Biochemist: The site on this SPOR domain-containing protein from Nocardia combines a helix rich in small residues with loops bearing aspartates, a tyrosine and a proline. How does an antibody Fv match that mixture of charge, apolar surface and backbone?

The target is: MIKGVLIAESLVAGAKIEAIPLTLTGVYRVAVTDAADYQPPVWTIMYFDADDANADTLAERFADQLDAPGWYVDMHNDTTVYVVFPGKVFRYAIGDPAGRAEAVAYATGVAGVPDTQLWGEGNTPDPALT

The starting Fv is: VH: QVQLQESGPGLVKPSETLSLTCTVSGFSVSGNYWHWVRQAPGKGLEWLGVIDTKGVIEYNTPFTSRLTISVDTSKNQFSLKLSSVTAADTAVYYCARIKGGYFDHWGQGTLVTVSS VL: EIVLTQSPDFQSVTPKEKVTITCRASQSVHRVVHWYQQKPDQSPKLLIKHAAYLASGIPSRFSGSGSGTDFTLTINSLEAEDAATYYCQQQHGFRSTFGQGTKLEIK

Here is the predicted structure of the unmutated complex.
Amino acid sequence: MIKGVLIAESLVAGAKIEAIPLTLTGVYRVAVTDAADYQPPVWTIMYFDADDANADTLAERFADQLDAPGWYVDMHNDTTVYVVFPGKVFRYAIGDPAGRAEAVAYATGVAGVPDTQLWGEGNTPDPALT
Amino acid sequence: QVQLQESGPGLVKPSETLSLTCTVSGFSVSGNYWHWVRQAPGKGLEWLGVIDTKGVIEYNTPFTSRLTISVDTSKNQFSLKLSSVTAADTAVYYCARIKGGYFDHWGQGTLVTVSS
Amino acid sequence: EIVLTQSPDFQSVTPKEKVTITCRASQSVHRVVHWYQQKPDQSPKLLIKHAAYLASGIPSRFSGSGSGTDFTLTINSLEAEDAATYYCQQQHGFRSTFGQGTKLEIK
């Protein structure tokens, strides 16, 4: 079971995610106090479940449709964390500090993700969403 | 206070290897992406390549056979070697750090002249 | 490889006038385009990040716009100190490219 978080505003105009079953487990409309200049002040946060068999395909679909700068999608199952940026997918084992450190360096150094919006260790949702 | 400083010989003979070091202060070389950029006299900026401490290394395509970038965490430095140089490699060489996709810190630049 | 093409290559300009410099990407780079000013014998200086956002300490006469493939740097009221060469830059994955540069000189 893949569990993930998608911010609707992170997708480019015209983005389509089709033919992959997603189960929405929560949708929240939130005013974000730590939005960067290039991010909107109100986000639509969608929590979803997906089949493990679809993990790689789903990650690549998000990588193709994420806008830039400042966005990512994180999702995990019982063994693996996926962090998806525009055109780039990181995969690492849950609890792997080296794998997480590589993805974090990319998030802040390349993707323009603010330091306050990074995903939590061990599959914890992005603190900015809670 | 972040500072980047290039160092190395200012004169290199044709066919030899150009070698430069960037000393980083105020930041660790770990957890960042480090770049080399050069500028021939009267010409534009040319990206050479990038390195980090976790195995990322990429070179601009024309330089893949001649360029080596390396990092030394114990000295907080990263380095550039360009082999088989010609007069076309005469340039000011910059080291730089990227953040959010833009270069937020540049070294002072060092002129390297390739001449007999 | 993503190619950035600037226009014009060179412009002789009068103080107080508006100057516009363009940067065109060979494919979409979203808003990941940055602008630098470089004066003779100096390192490049960041002016605009992410197409439209002024870097710290940059005068408000500088502005940027664009997304996708077409980007513009504007100097709304040129000062004599703005004579320099201007570069656009993009980052895609681990790789950067620069435009060829636009040199502004004072008449």

Structural biologist: All structures and binding outcomes here are predicted by a model, and none is measured in an assay. HC and LC mark the antibody's heavy and light chains, each numbered sequentially, and residues without a chain label are the target's.

At the start, HC Y33 lies against the helix at A105, Y106, G109 and V110, and CDR-H3 hydrogen-bonds to the helix backbone. CDR-L1 and CDR-L2 meet the loops around D67 and Y38. Each step is compared with the parent sequence, the best design up to that point.

Biochemist: What does LC Y53L do in CDR-L2?

Structural biologist: It comes out behind in the prediction. The tyrosine rests against D37 and Y38 and hydrogen-bonds to the D37 backbone, whereas the leucine variant has no reliable pose. Leucine's side chain cannot donate that bond, which may be the cost.

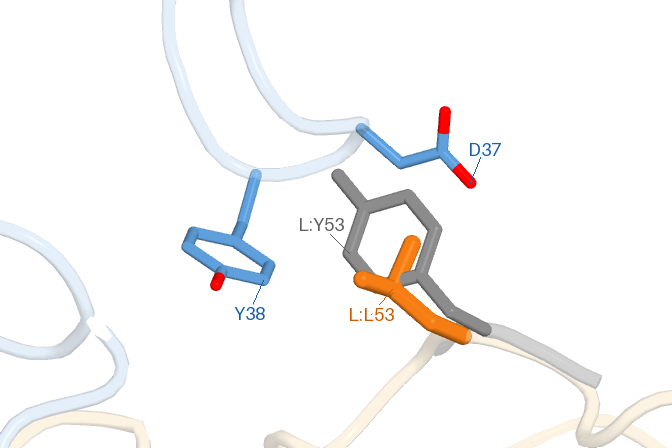
LC Y53L near D37 and Y38, with the old side chain gray, the new one orange and target residues blue. Each close-up shows one of several predicted models, with close polar atoms joined by dashes; the text follows the consensus of the predictions, so the two can differ.

Biochemist: And LC G93T, in CDR-L3?

Structural biologist: That is computed to be strongly unfavorable. The glycine only grazes Y106 and V110, and with threonine the model cannot place the antibody with confidence. Such light contacts explain little, though the loop may need glycine's small size or backbone freedom.

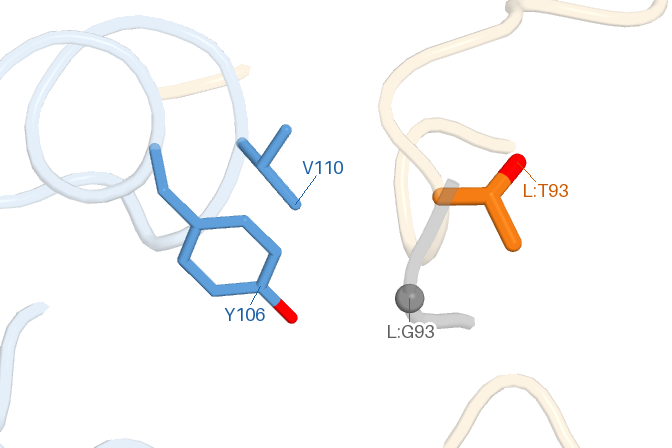
LC G93T beside target Y106 and V110.

Biochemist: How does HC I98N fare in CDR-H3?

Structural biologist: It falls far behind in the prediction. Isoleucine just brushes G109, and the asparagine variant's pose is uncertain. I suspect the isoleucine supports the loop through apolar packing that an amide cannot supply.

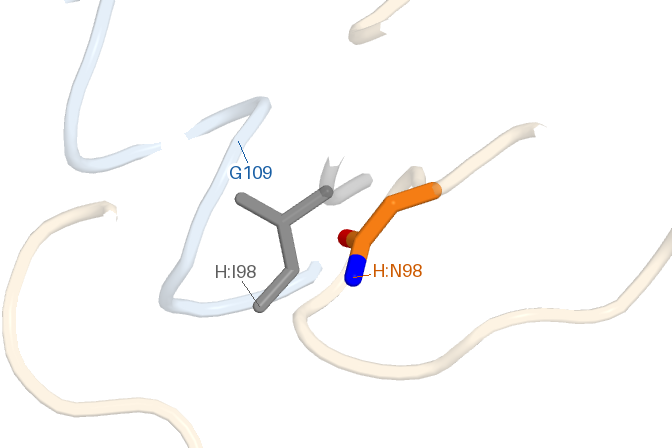
HC I98N with target G109.

Biochemist: What about HC I98V?

Structural biologist: This too is predicted to destabilize the complex greatly, again leaving no trustworthy pose. Valine is apolar and branched but one carbon smaller, so isoleucine's exact shape seems to matter. The faint contact with G109 doesn't account for it.

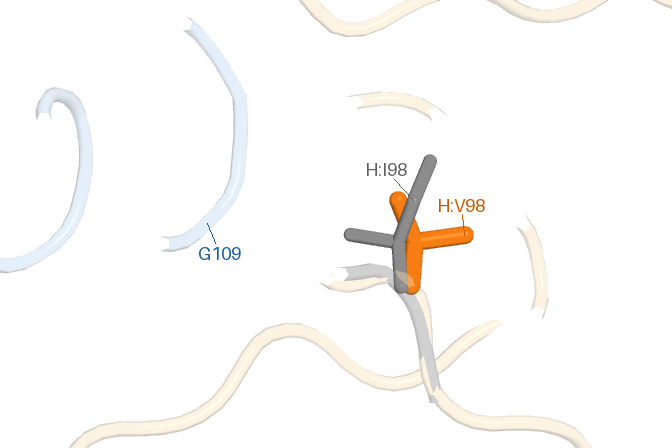
HC I98V near target G109, with the variant laid onto the parent's pose.

Biochemist: What happens with LC F94Y in CDR-L3?

Structural biologist: It comes out far ahead in the prediction and joins the parent sequence. Phenylalanine sits against Y106; tyrosine keeps that contact and also reaches K88 on a strand. The added hydroxyl plausibly gives the ring a polar edge suited to a neighboring lysine.

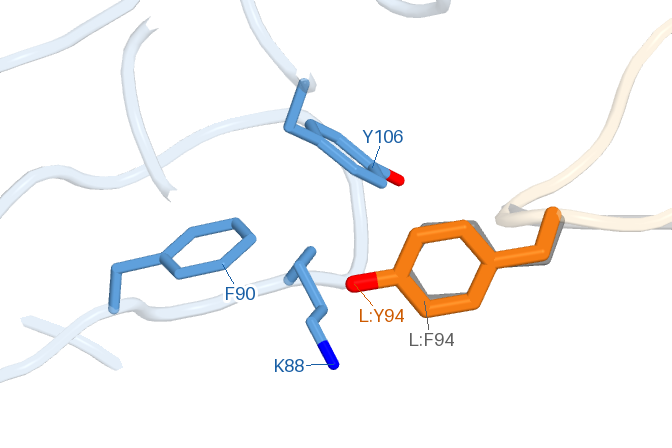
LC F94Y among target K88, F90 and Y106.

Biochemist: And HC K54S, in CDR-H2?

Structural biologist: The mutation is computed to be favorable, and it is carried forward. Both side chains touch E102 on the helix, so the contacts don't explain the gain. Lysine shows no salt bridge to that glutamate, and perhaps confining a long, flexible chain there costs more than it returns.

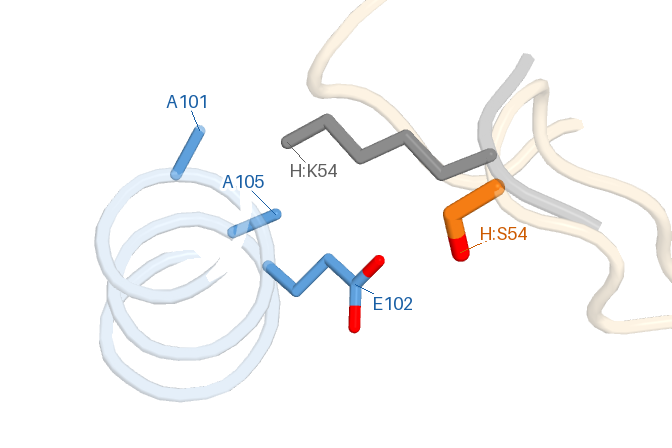
HC K54S beside target A101, E102 and A105.

Biochemist: What does LC Y94V do to that parent sequence?

Structural biologist: It is predicted to destabilize the complex, so tyrosine stays. Valine still meets Y106 but loses K88. Two hydrogen bonds also disappear elsewhere, from HC Y33 to the Y106 backbone and between the backbones of LC R31 and A68. Tyrosine's reach may help seat both chains.

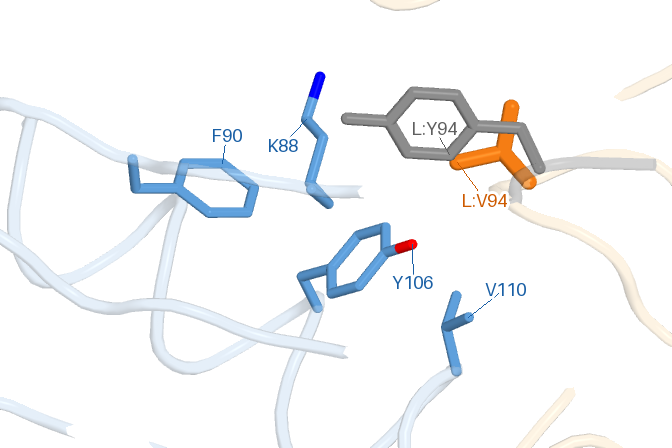
LC Y94V with target K88, F90, Y106 and V110.

Biochemist: How about HC G100I in CDR-H3?

Structural biologist: The prediction puts it far behind. The glycine's backbone hydrogen-bonds to the backbones of T108 and G109, and with isoleucine no dependable pose emerges. A branched side chain could hinder that close approach to the end of the helix.

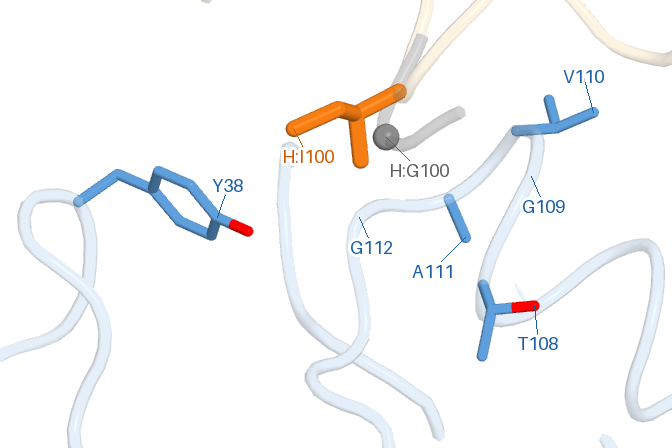
HC G100I near target Y38 and T108 through G112.

Biochemist: What comes of HC G31L in CDR-H1?

Structural biologist: It is computed to be highly unfavorable. Glycine skims A105, while leucine finds no lasting target contact, and the backbone bond between LC R31 and A68 is lost. A change that distant suggests the antibody sits differently.

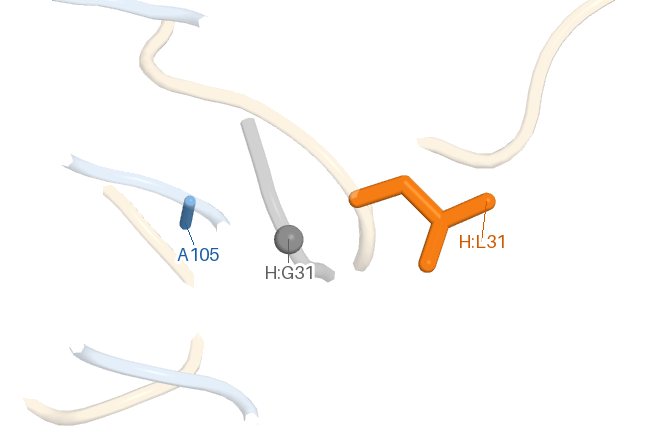
HC G31L beside target A105.

Biochemist: And HC G31P?

Structural biologist: Proline comes out behind the parent sequence in the prediction, though by less than leucine. It touches A105 as lightly as glycine does, so contacts offer no explanation. Both mutations restrict backbone angles and add bulk, either of which might disturb this loop.

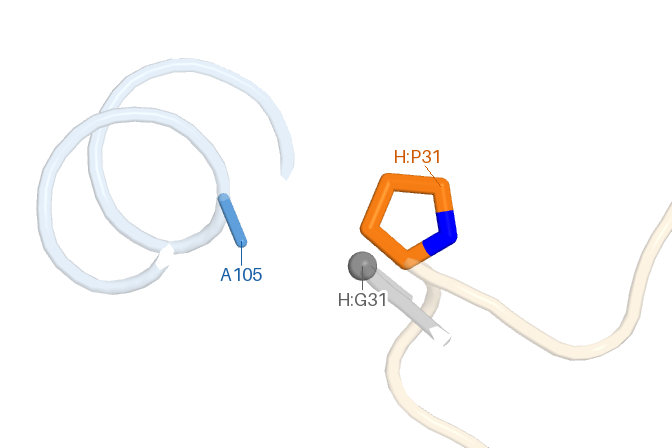
HC G31P beside target A105.

Biochemist: Back in CDR-L2, what does LC Y53K give?

Structural biologist: It comes out about level in the prediction, and the parent sequence keeps tyrosine. Lysine loses Y38 but still lies against D37 and hydrogen-bonds to its backbone. Taken with leucine's result, that suggests a donor able to reach the backbone matters more than an aromatic ring.

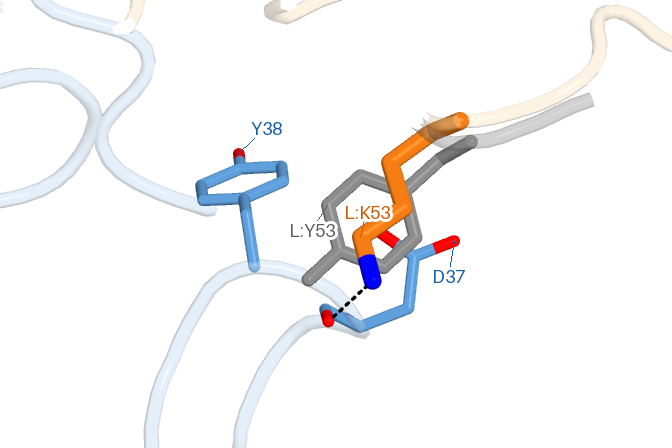
LC Y53K with target D37 and Y38.

Biochemist: What is the result for HC G100R?

Structural biologist: Arginine is predicted to destabilize the complex severely. It retains the backbone bonds to T108 and G109, adds a hydrogen bond to Y38 and touches G112, but the LC R31 backbone bond to A68 goes. Added contacts need not mean a better fit. Since isoleucine also fares badly, accommodating a large side chain here probably strains the interface.

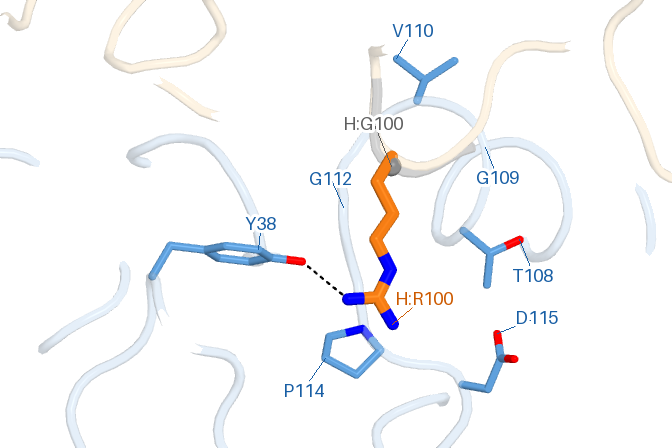
HC G100R among target Y38, T108, G109, G112 and D115.

Biochemist: And LC R31E, in CDR-L1?

Structural biologist: This step lands far behind in the prediction. In the parent sequence, arginine hydrogen-bonds to the Y38 backbone, pairs its own backbone with that of A68 and leans on P69. The glutamate variant cannot be placed reliably. Its carboxylate cannot donate to a carbonyl and may be repelled by nearby D67.

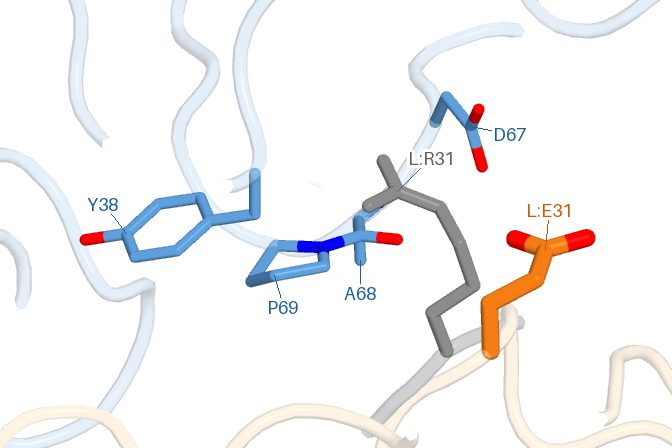
LC R31E near target Y38, D67, A68 and P69, with the variant laid onto the parent's pose.

Biochemist: How does HC G101I do in CDR-H3?

Structural biologist: It is computed to be very unfavorable. This glycine makes a backbone-to-backbone hydrogen bond with G109, and isoleucine leaves the pose unresolved. Two glycines can approach very closely, likely leaving little room for a side chain.

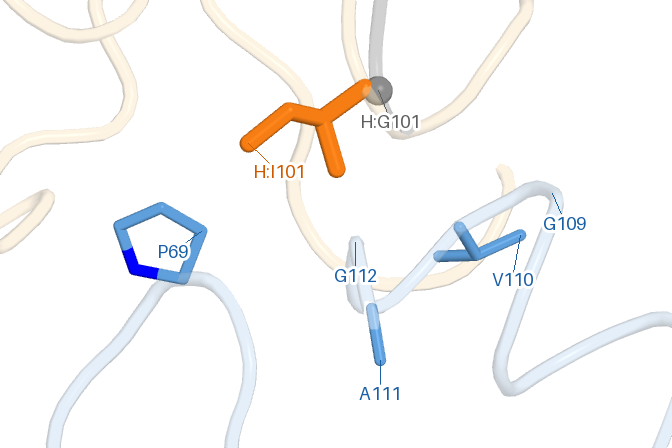
HC G101I with target P69 and G109 through G112.

Biochemist: And HC G101F?

Structural biologist: Phenylalanine also ends up far behind in the prediction, with no pose firm enough to show whether the G109 bond survives. A flat ring does as poorly as a branched chain, pointing to bulk or lost glycine flexibility as the problem.

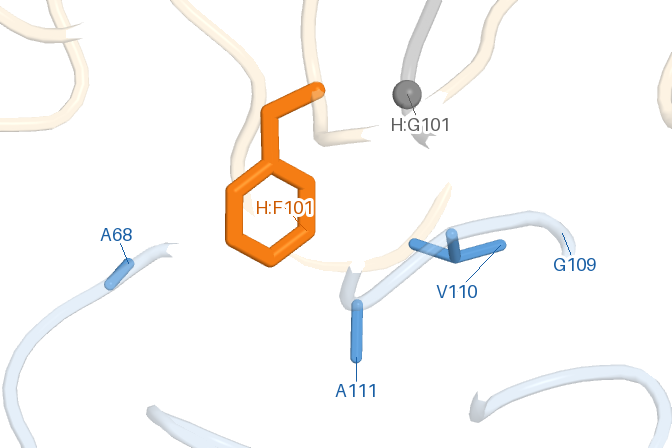
HC G101F with target A68, G109, V110 and A111.

Biochemist: What about LC R31W?

Structural biologist: A large destabilization is predicted. Tryptophan contacts A68, P69, P86 and A111, but the hydrogen bonds to Y38 and A68 are gone. LC H30 also loses its bond to D67, and both it and LC V32 part from A68. As with glutamate, the likely cost is the polar network that arginine supports.

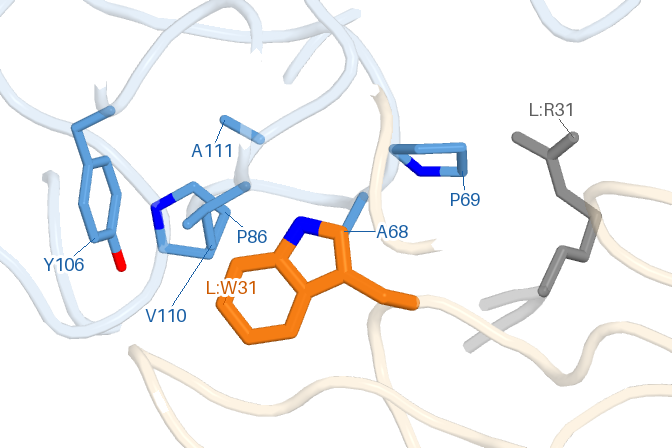
LC R31W among target A68, P69, P86 and A111, with the parent laid onto the new pose.

Biochemist: What does HC K99Y do in CDR-H3?

Structural biologist: It is predicted to stabilize the complex and enters the parent sequence. Lysine forms a salt bridge with D115, which tyrosine gives up to rest against T108. An exposed salt bridge often yields little because water competes for both charges, so a ring against the helix may be worth more.

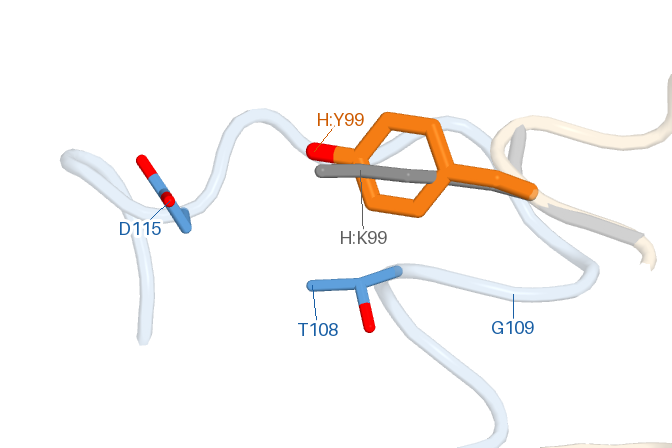
HC K99Y near target T108, G109 and D115.

Biochemist: Which design is best overall?

Structural biologist: The one carrying HC K54S/K99Y and LC F94Y. It comes out far ahead of the start in the prediction, with a confidently modelled interface.

Its sequence is: VH: QVQLQESGPGLVKPSETLSLTCTVSGFSVSGNYWHWVRQAPGKGLEWLGVIDTSGVIEYNTPFTSRLTISVDTSKNQFSLKLSSVTAADTAVYYCARIYGGYFDHWGQGTLVTVSS VL: EIVLTQSPDFQSVTPKEKVTITCRASQSVHRVVHWYQQKPDQSPKLLIKHAAYLASGIPSRFSGSGSGTDFTLTINSLEAEDAATYYCQQQHGYRSTFGQGTKLEIK

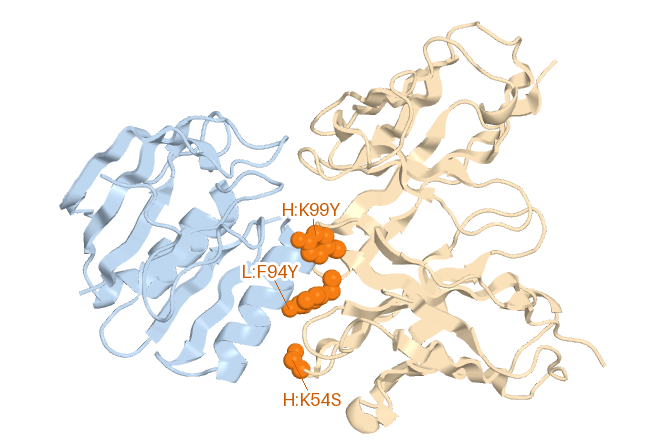
The whole final complex, with the target pale blue, the antibody pale orange and the side chains of HC K54S/K99Y and LC F94Y as orange spheres.

Biochemist: So what does this target want from a binder?

Structural biologist: Along the helix, the predictions favor close backbone contact surrounded by tyrosines. HC G100 and HC G101 supply the backbone bonds, HC Y33 covers A105, Y106 and V110, HC Y99 meets T108, and LC Y94 spans Y106 and K88. Beside E102, serine is preferred to lysine at HC 54.

At the loops, they favor hydrogen-bond donors: LC H30 for D67, tyrosine or lysine at LC 53 for the D37 backbone, and LC R31, which in the final design bonds to Y38 and A68 and forms a salt bridge with D67. LC V32 and LC H50 add packing around P69.

They disfavor bulk in place of the glycines at HC 31, HC 100, HC 101 and LC 93, an acid or a large ring at LC 31, and shorter aliphatic residues at LC 53 and LC 94. They also favor keeping HC I98, even though it hardly touches the target.